The surface this nanobody covers is mostly helical, and it belongs to a luciferase domain-containing protein from Planotetraspora. Leucines, alanines and a methionine form a hydrophobic patch, with charged side chains nearby and a tryptophan-bearing loop to one side.

Target sequence: MSVSGIARQSMASRVLKQLETWPECRTGTAVCGSGAGVSVGARQILHLHTGNEAELWLTVPLIERMRPALESAQQVALEPHRDWIGIRLDTEDDADLLVALFSLAIRTHDEAEPEPEMSECLAG

Starting nanobody: QVQLVESGGGMVQPGGSLRLSCAASGFPFVFFAMSWVRRAPGKGPEWVSTIGGFSGTTYYADSVKGRFTISRDNAKNTLYLQMNSLKPEDTALYYCARLVPTGPYDEILDYWGQGTQVTVSS

Predicted complex (target, then binder):
Amino acid sequence: MSVSGIARQSMASRVLKQLETWPECRTGTAVCGSGAGVSVGARQILHLHTGNEAELWLTVPLIERMRPALESAQQVALEPHRDWIGIRLDTEDDADLLVALFSLAIRTHDEAEPEPEMSECLAG
Amino acid sequence: QVQLVESGGGMVQPGGSLRLSCAASGFPFVFFAMSWVRRAPGKGPEWVSTIGGFSGTTYYADSVKGRFTISRDNAKNTLYLQMNSLKPEDTALYYCARLVPTGPYDEILDYWGQGTQVTVSS
Repeated sequence: MSVSGIARQSMASRVLKQLETWPECRTGTAVCGSGAGVSVGARQILHLHTGNEAELWLTVPLIERMRPALESAQQVALEPHRDWIGIRLDTEDDADLLVALFSLAIRTHDEAEPEPEMSECLAG
Repeated sequence: QVQLVESGGGMVQPGGSLRLSCAASGFPFVFFAMSWVRRAPGKGPEWVSTIGGFSGTTYYADSVKGRFTISRDNAKNTLYLQMNSLKPEDTALYYCARLVPTGPYDEILDYWGQGTQVTVSS
């Protein structure tokens, strides 16, 4: 960790605090049992597993549309055929990207066809 | 680090056209909504136009609708503002700005450049 092992606040905590202020967002325990989750509507689409790791549900079609850009982002982890992406949260810039992708996901889901079934998260 | 550099400003007569550019670096440009904001002499900032990240959805202030067109080239990390039918009241320092969400449908500016001057006068 680039800061001390007892850093004051993780980037996951910073993201959680930020998203708690969004009226459409609800926070709670991740349904996978690992860390915190953030829900929009009936779905928990963001999981914050450790102080520096997150998973965001995007759907397979959206990931494929975004793939060149996602692959170029160093903090993003992609797995074949998964509808979630992983995002490393080491820096403020990483947190900014996560929040931007979270907002984009919400808007895209609202504007798209009925959302497909979510798969299980990687559980960290 | 985030950097936004505006260019393309200048002097033009009323009715003329200019195209502003903004070179973005230090962040994954395609995922962020971007705006043009202007500051006329002695006035506070005025929102001009916004283009959404990835979706490309565009929004305009009423004062510029039909005359200005915002666009982006994600491959070149560049934001544009095409300004047609320019009026003296468009005279301002124009800033390129990055937006970050404060809610599912709300954003705030977190970075902007030094601006490029547009002067519309006869």

Residues are numbered sequentially along each chain, with no antibody numbering scheme. All structures and binding effects here are computed predictions rather than experimental findings. Each mutant makes one edit to the working design, the best binder so far, and is compared with it.

## T102L

Binder T102, in CDR3, makes a backbone hydrogen bond with target W22. Can leucine take its place?

Predicted binding is far weaker, and no reliable bound arrangement emerges. Although the bond involves backbone, threonine's small, polar side chain may help the loop adopt the shape it requires.

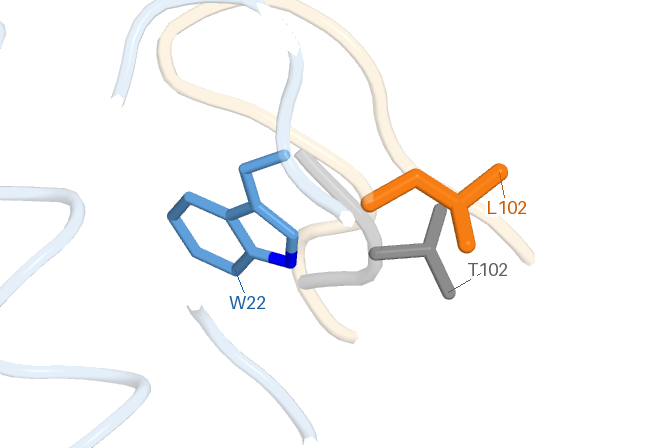
T102L beside target W22, with the old side chain in gray, the new one in orange and the target in blue. The close-ups each come from a single predicted structure, whose polar contacts are dashed; the text goes by what most predictions agree on, which may be fewer bonds.

## F32W

In CDR1, F32 rests against target D96, L97 and A100. What does a larger aromatic ring do here?

The tryptophan mutant is predicted to bind much worse, and its placement is uncertain. The double ring probably needs more room than this helix face allows.

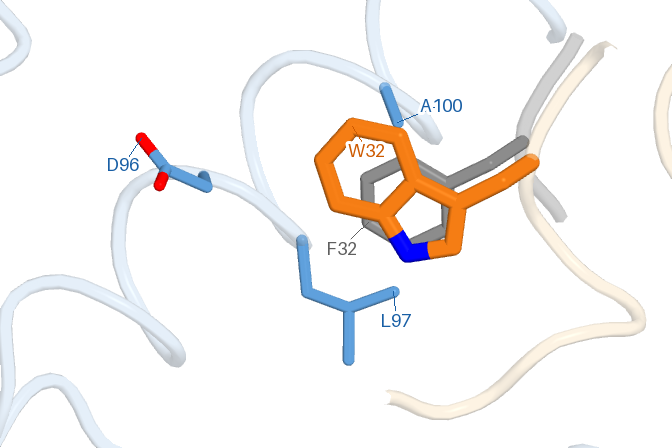
F32W with target D96, L97 and A100.

## R98F

Binder R98, in CDR3, forms a salt bridge with target D96. What if it becomes phenylalanine?

This edit is expected to reduce affinity sharply, leaving no convincing complex. A neutral ring cannot replace the charge pair, which may matter especially because the binder's own negative D110 lies near target D96.

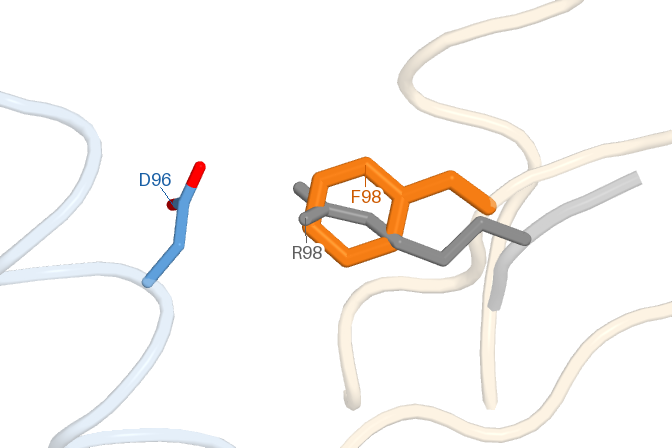
R98F with target D96.

## V100I

V100 in CDR3 has no consistent contact with the target. Does isoleucine, one carbon larger, make a difference?

Predicted binding is stronger, and V100I joins the working design. The new side chain lies against target D96, suggesting that the extra reach closes a small gap.

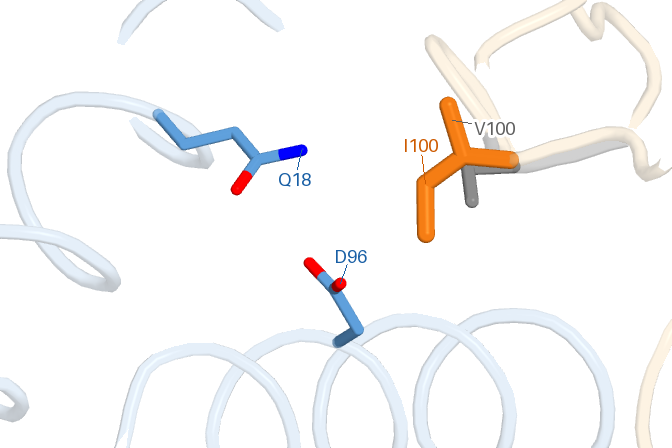
V100I with target Q18 and D96.

## Y105E

Binder Y105, also in CDR3, leans on target R107 and hydrogen-bonds to target D110. How does glutamate fare between them?

Predicted binding is greatly reduced, with no well-defined docking. Glutamate could in principle pair with the arginine, but losing the ring and bringing negative charge near the aspartate probably cost more.

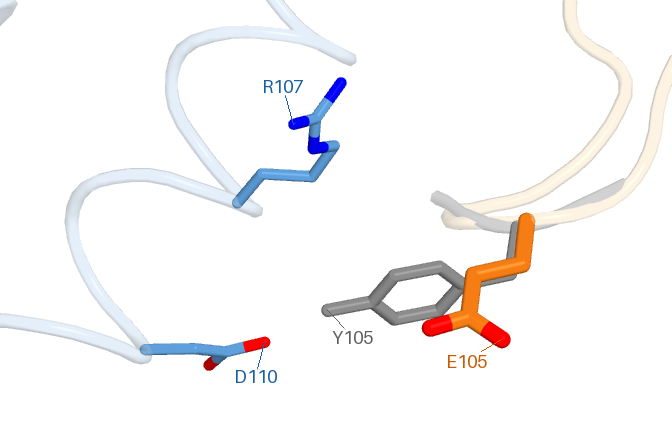
Y105E with target R107 and D110.

## F32K

Binder F32 touches the acidic target D96 as well as L97 and A100. Would lysine suit that setting?

The edit is predicted to be very harmful, and the binder cannot be placed reliably. Any attraction to the aspartate seems insufficient to replace the ring's hydrophobic packing.

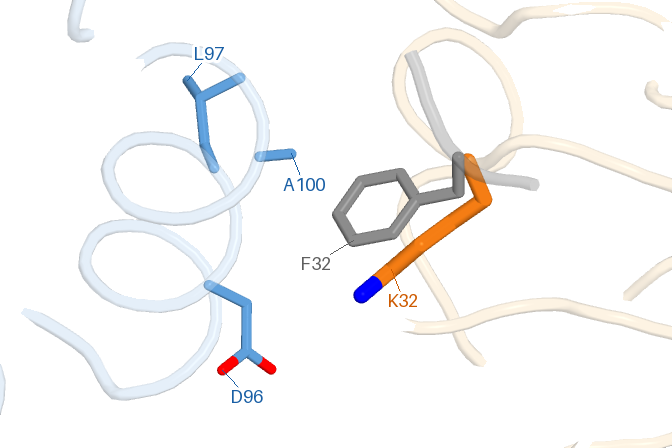
F32K with target D96, L97 and A100.

## P104K

P104 in CDR3 sits against target W22, E24 and I106, with backbone hydrogen bonds to S103 and R107. What happens when this rigid residue becomes lysine?

Predicted binding is improved, so P104K is carried forward. K104 forms a salt bridge with target D110, lies along E24, I106 and R107, and has backbone hydrogen bonds with E24 and R107. Binder Y105 loses its hydrogen bond to target D110, but the new charge pair plausibly outweighs that loss.

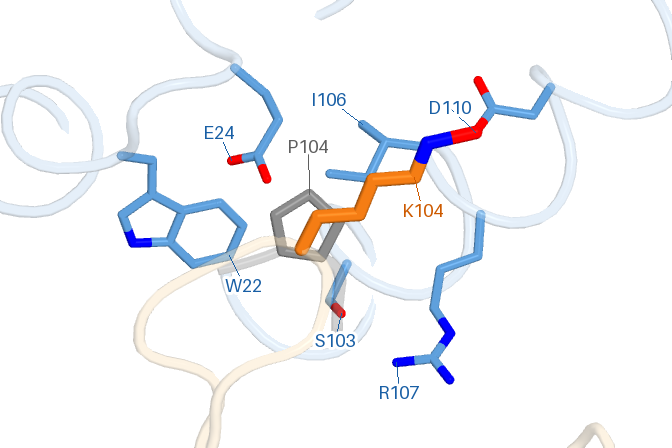
P104K with target W22, E24, S103, I106, R107 and D110.

## K104F

Binder K104 now pairs with target D110 and contacts E24, I106 and R107. How does phenylalanine compare?

This mutant is predicted to bind far worse. The ring meets target W22, E24, V40 and I106, and the backbone bond to R107 survives, but the salt bridge and the backbone bond to E24 disappear. Hydrophobic contact apparently cannot compensate for those polar interactions.

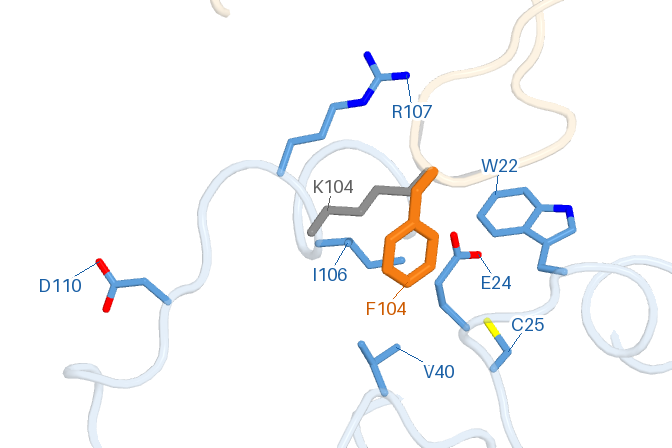
K104F with target W22, E24, C25, V40, I106, R107 and D110.

## P28N

Back in CDR1, P28 rests on target L97. What does asparagine do in its place?

The edit is expected to enhance affinity, and it enters the working design. N28 keeps the contact with target L97 and adds a hydrogen bond to Q75. The gain could come from that bond, or more generally from exchanging a constrained proline for a small polar residue.

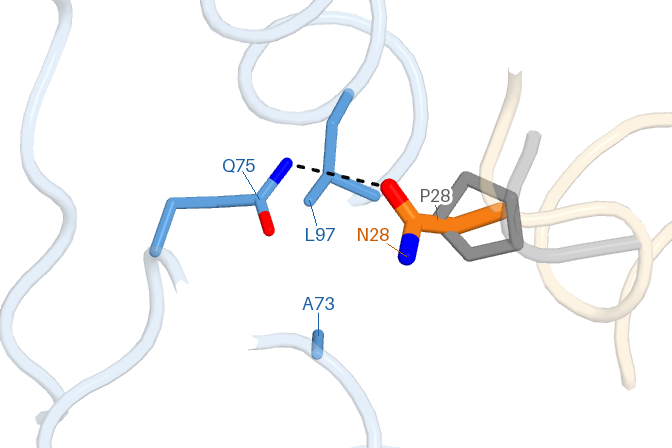
P28N with target A73, Q75 and L97.

## F31M

F31 in CDR1 nestles among target M66, A69, L70, L97 and L101. Can methionine, also hydrophobic, fill the same space?

Predicted binding is much weaker, and the mutant has no dependable position on the target. This patch likely favors a broad, rigid ring over a slender, flexible chain.

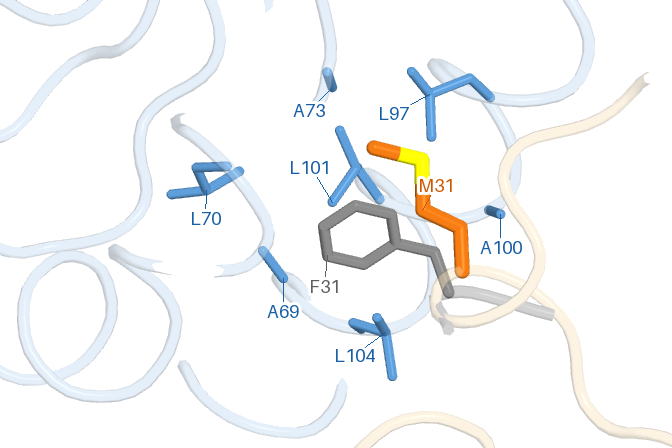
F31M laid onto the earlier design's pose, with target A69, L70, A73, L97, A100, L101 and L104.

## N28T

Binder N28 hydrogen-bonds to target Q75 and contacts L97. Does switching to threonine matter?

Predicted binding is essentially unchanged, and the working design keeps asparagine. T28 only grazes target A69, S72, A73 and L97. The Q75 bond thus looks dispensable, and the earlier gain may owe more to replacing proline.

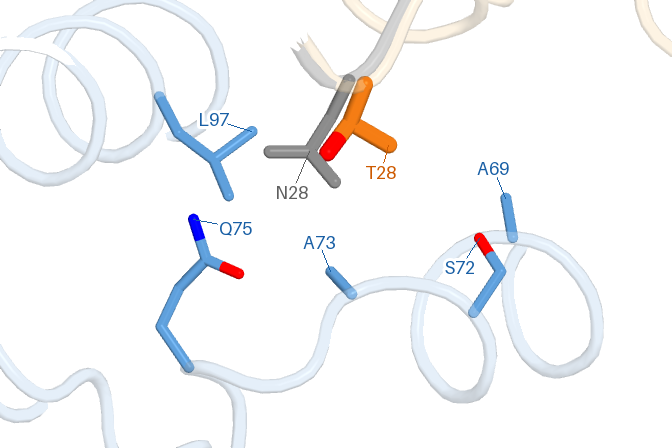
N28T with target A69, S72, A73, Q75 and L97.

## P101R

P101 in CDR3 tucks against target W22, V99, A100 and S103. What follows if it becomes arginine?

A large drop in affinity is expected, and no clear binding mode remains. A long, charged side chain is probably hard to accommodate in this compact, largely nonpolar spot.

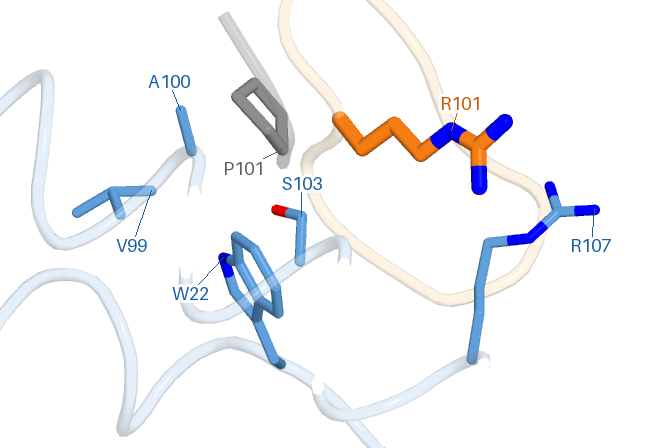
P101R with target W22, V99, A100, S103 and R107.

## T102H

Binder T102 still has its backbone hydrogen bond with target W22. Can histidine, another polar residue, serve here?

Predicted binding is reduced. H102 merely brushes target W22, and the hydrogen bond is gone. As with leucine, a larger side chain may shift the loop away from its preferred geometry.

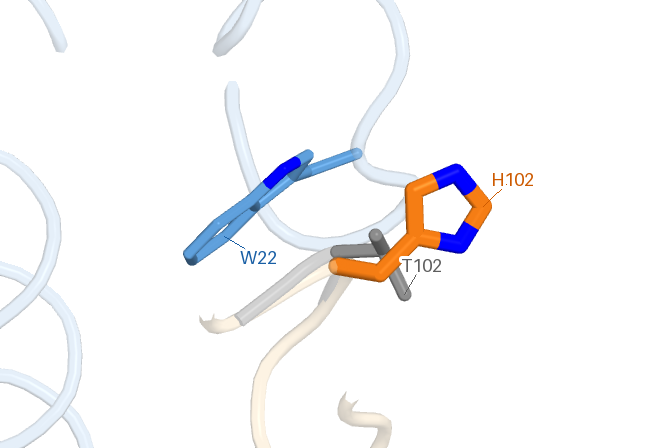
T102H with target W22.

## G103V

G103 in CDR3 makes only glancing contact with target W22, E24 and S103. What does adding a valine side chain do?

It is predicted to be very harmful. V103 just skims target W22, P23 and E24, while binder I100 loses its packing against target D96 and binder K104 its packing against target R107. Losses on both sides suggest that the loop has been distorted.

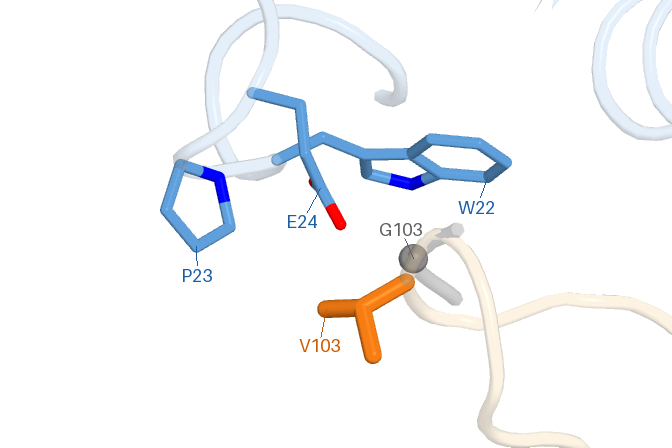
G103V with target W22, P23 and E24.

## F32M

The ring of binder F32 spans target D96, L97 and A100. Is a flexible, uncharged methionine an alternative?

The mutant is predicted to bind worse. M32 retains only the contact with target A100. The penalty is milder than with tryptophan or lysine, but together the three suggest that both shape and hydrophobicity matter.

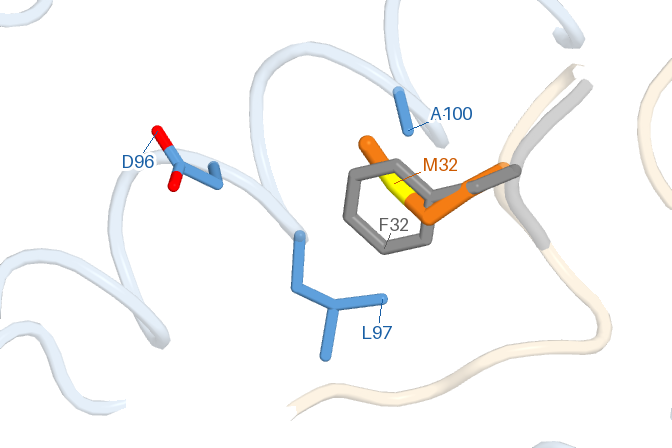
F32M with target D96, L97 and A100.

## I100L

Binder I100 lies against target D96. What changes with leucine, which has the same atoms but branches farther out?

The edit is predicted to be harmless but offers no clear gain, so isoleucine stays. L100 contacts target D96 and also V99. Reaching beyond valine seems more important than where the chain branches.

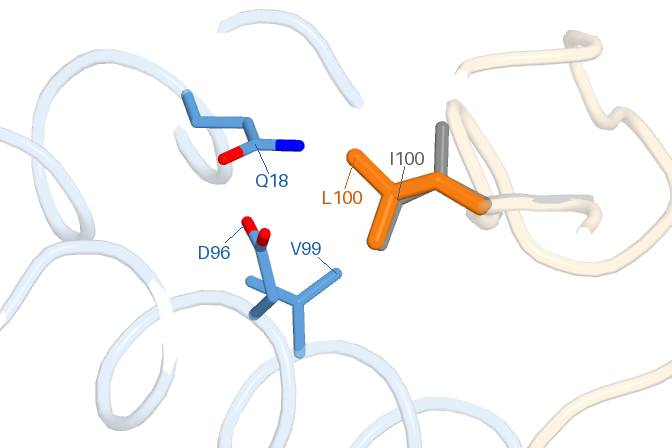
I100L with target Q18, D96 and V99.

## G103L

Binder G103 lightly touches target W22, E24 and S103. Does leucine, less crowded near the backbone than valine, fit here?

Predicted binding is far weaker, with no trustworthy placement of the binder. The two substitutions suggest that the loop needs glycine's small size or its backbone freedom.

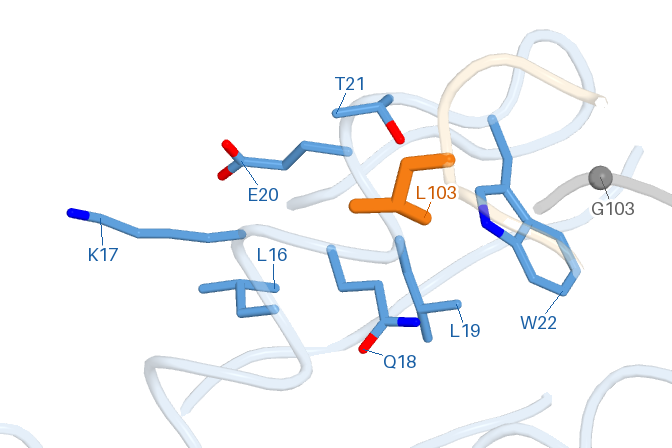
G103L laid onto the earlier design's pose, with target L16 through W22.

## P101I

Binder P101 sits among target W22, V99, A100 and S103. Can nonpolar isoleucine stand in for it?

This edit is expected to reduce affinity greatly, and the bound arrangement is too uncertain to explain why. Since arginine also fares poorly, proline's compact ring and backbone restraint may be what count.

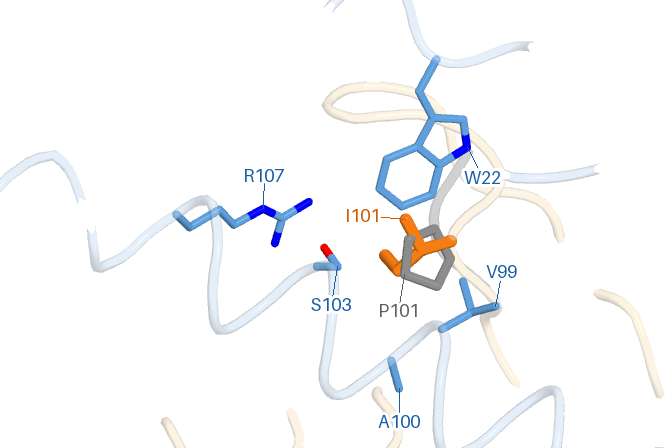
P101I with target W22, V99, A100, S103 and R107.

## What this target wants

The best design overall carries P28N, V100I and P104K. It is predicted to bind far better than the start, with a confidently modelled interface.

Final nanobody: QVQLVESGGGMVQPGGSLRLSCAASGFNFVFFAMSWVRRAPGKGPEWVSTIGGFSGTTYYADSVKGRFTISRDNAKNTLYLQMNSLKPEDTALYYCARLIPTGKYDEILDYWGQGTQVTVSS

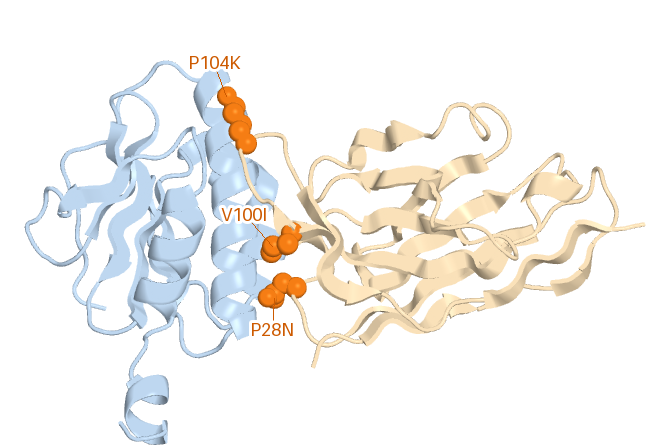
The final complex, with the target in pale blue, the binder in pale orange and the side chains that differ from the start as orange spheres.

On the target's hydrophobic helices, the predictions favor phenylalanine at binder positions 31 and 32. Binder F54 in CDR2 also covers target R65, M66 and L104, though no mutant tests it. At binder position 28, a small polar residue is preferred to proline, with asparagine and threonine about equal.

In CDR3, the predictions favor isoleucine or leucine at 100, followed by the compact P101, T102 and G103 beside target W22. They also favor complementary charges: binder R98 for target D96 and binder K104 for target D110, alongside an untested pairing of binder E107 with target R107.

The changes to avoid, by these predictions, are adding bulk at binder positions 101 to 103, trading R98 or K104 for an aromatic ring, replacing Y105 with glutamate, and assuming that another hydrophobic side chain can substitute for F31 or F32.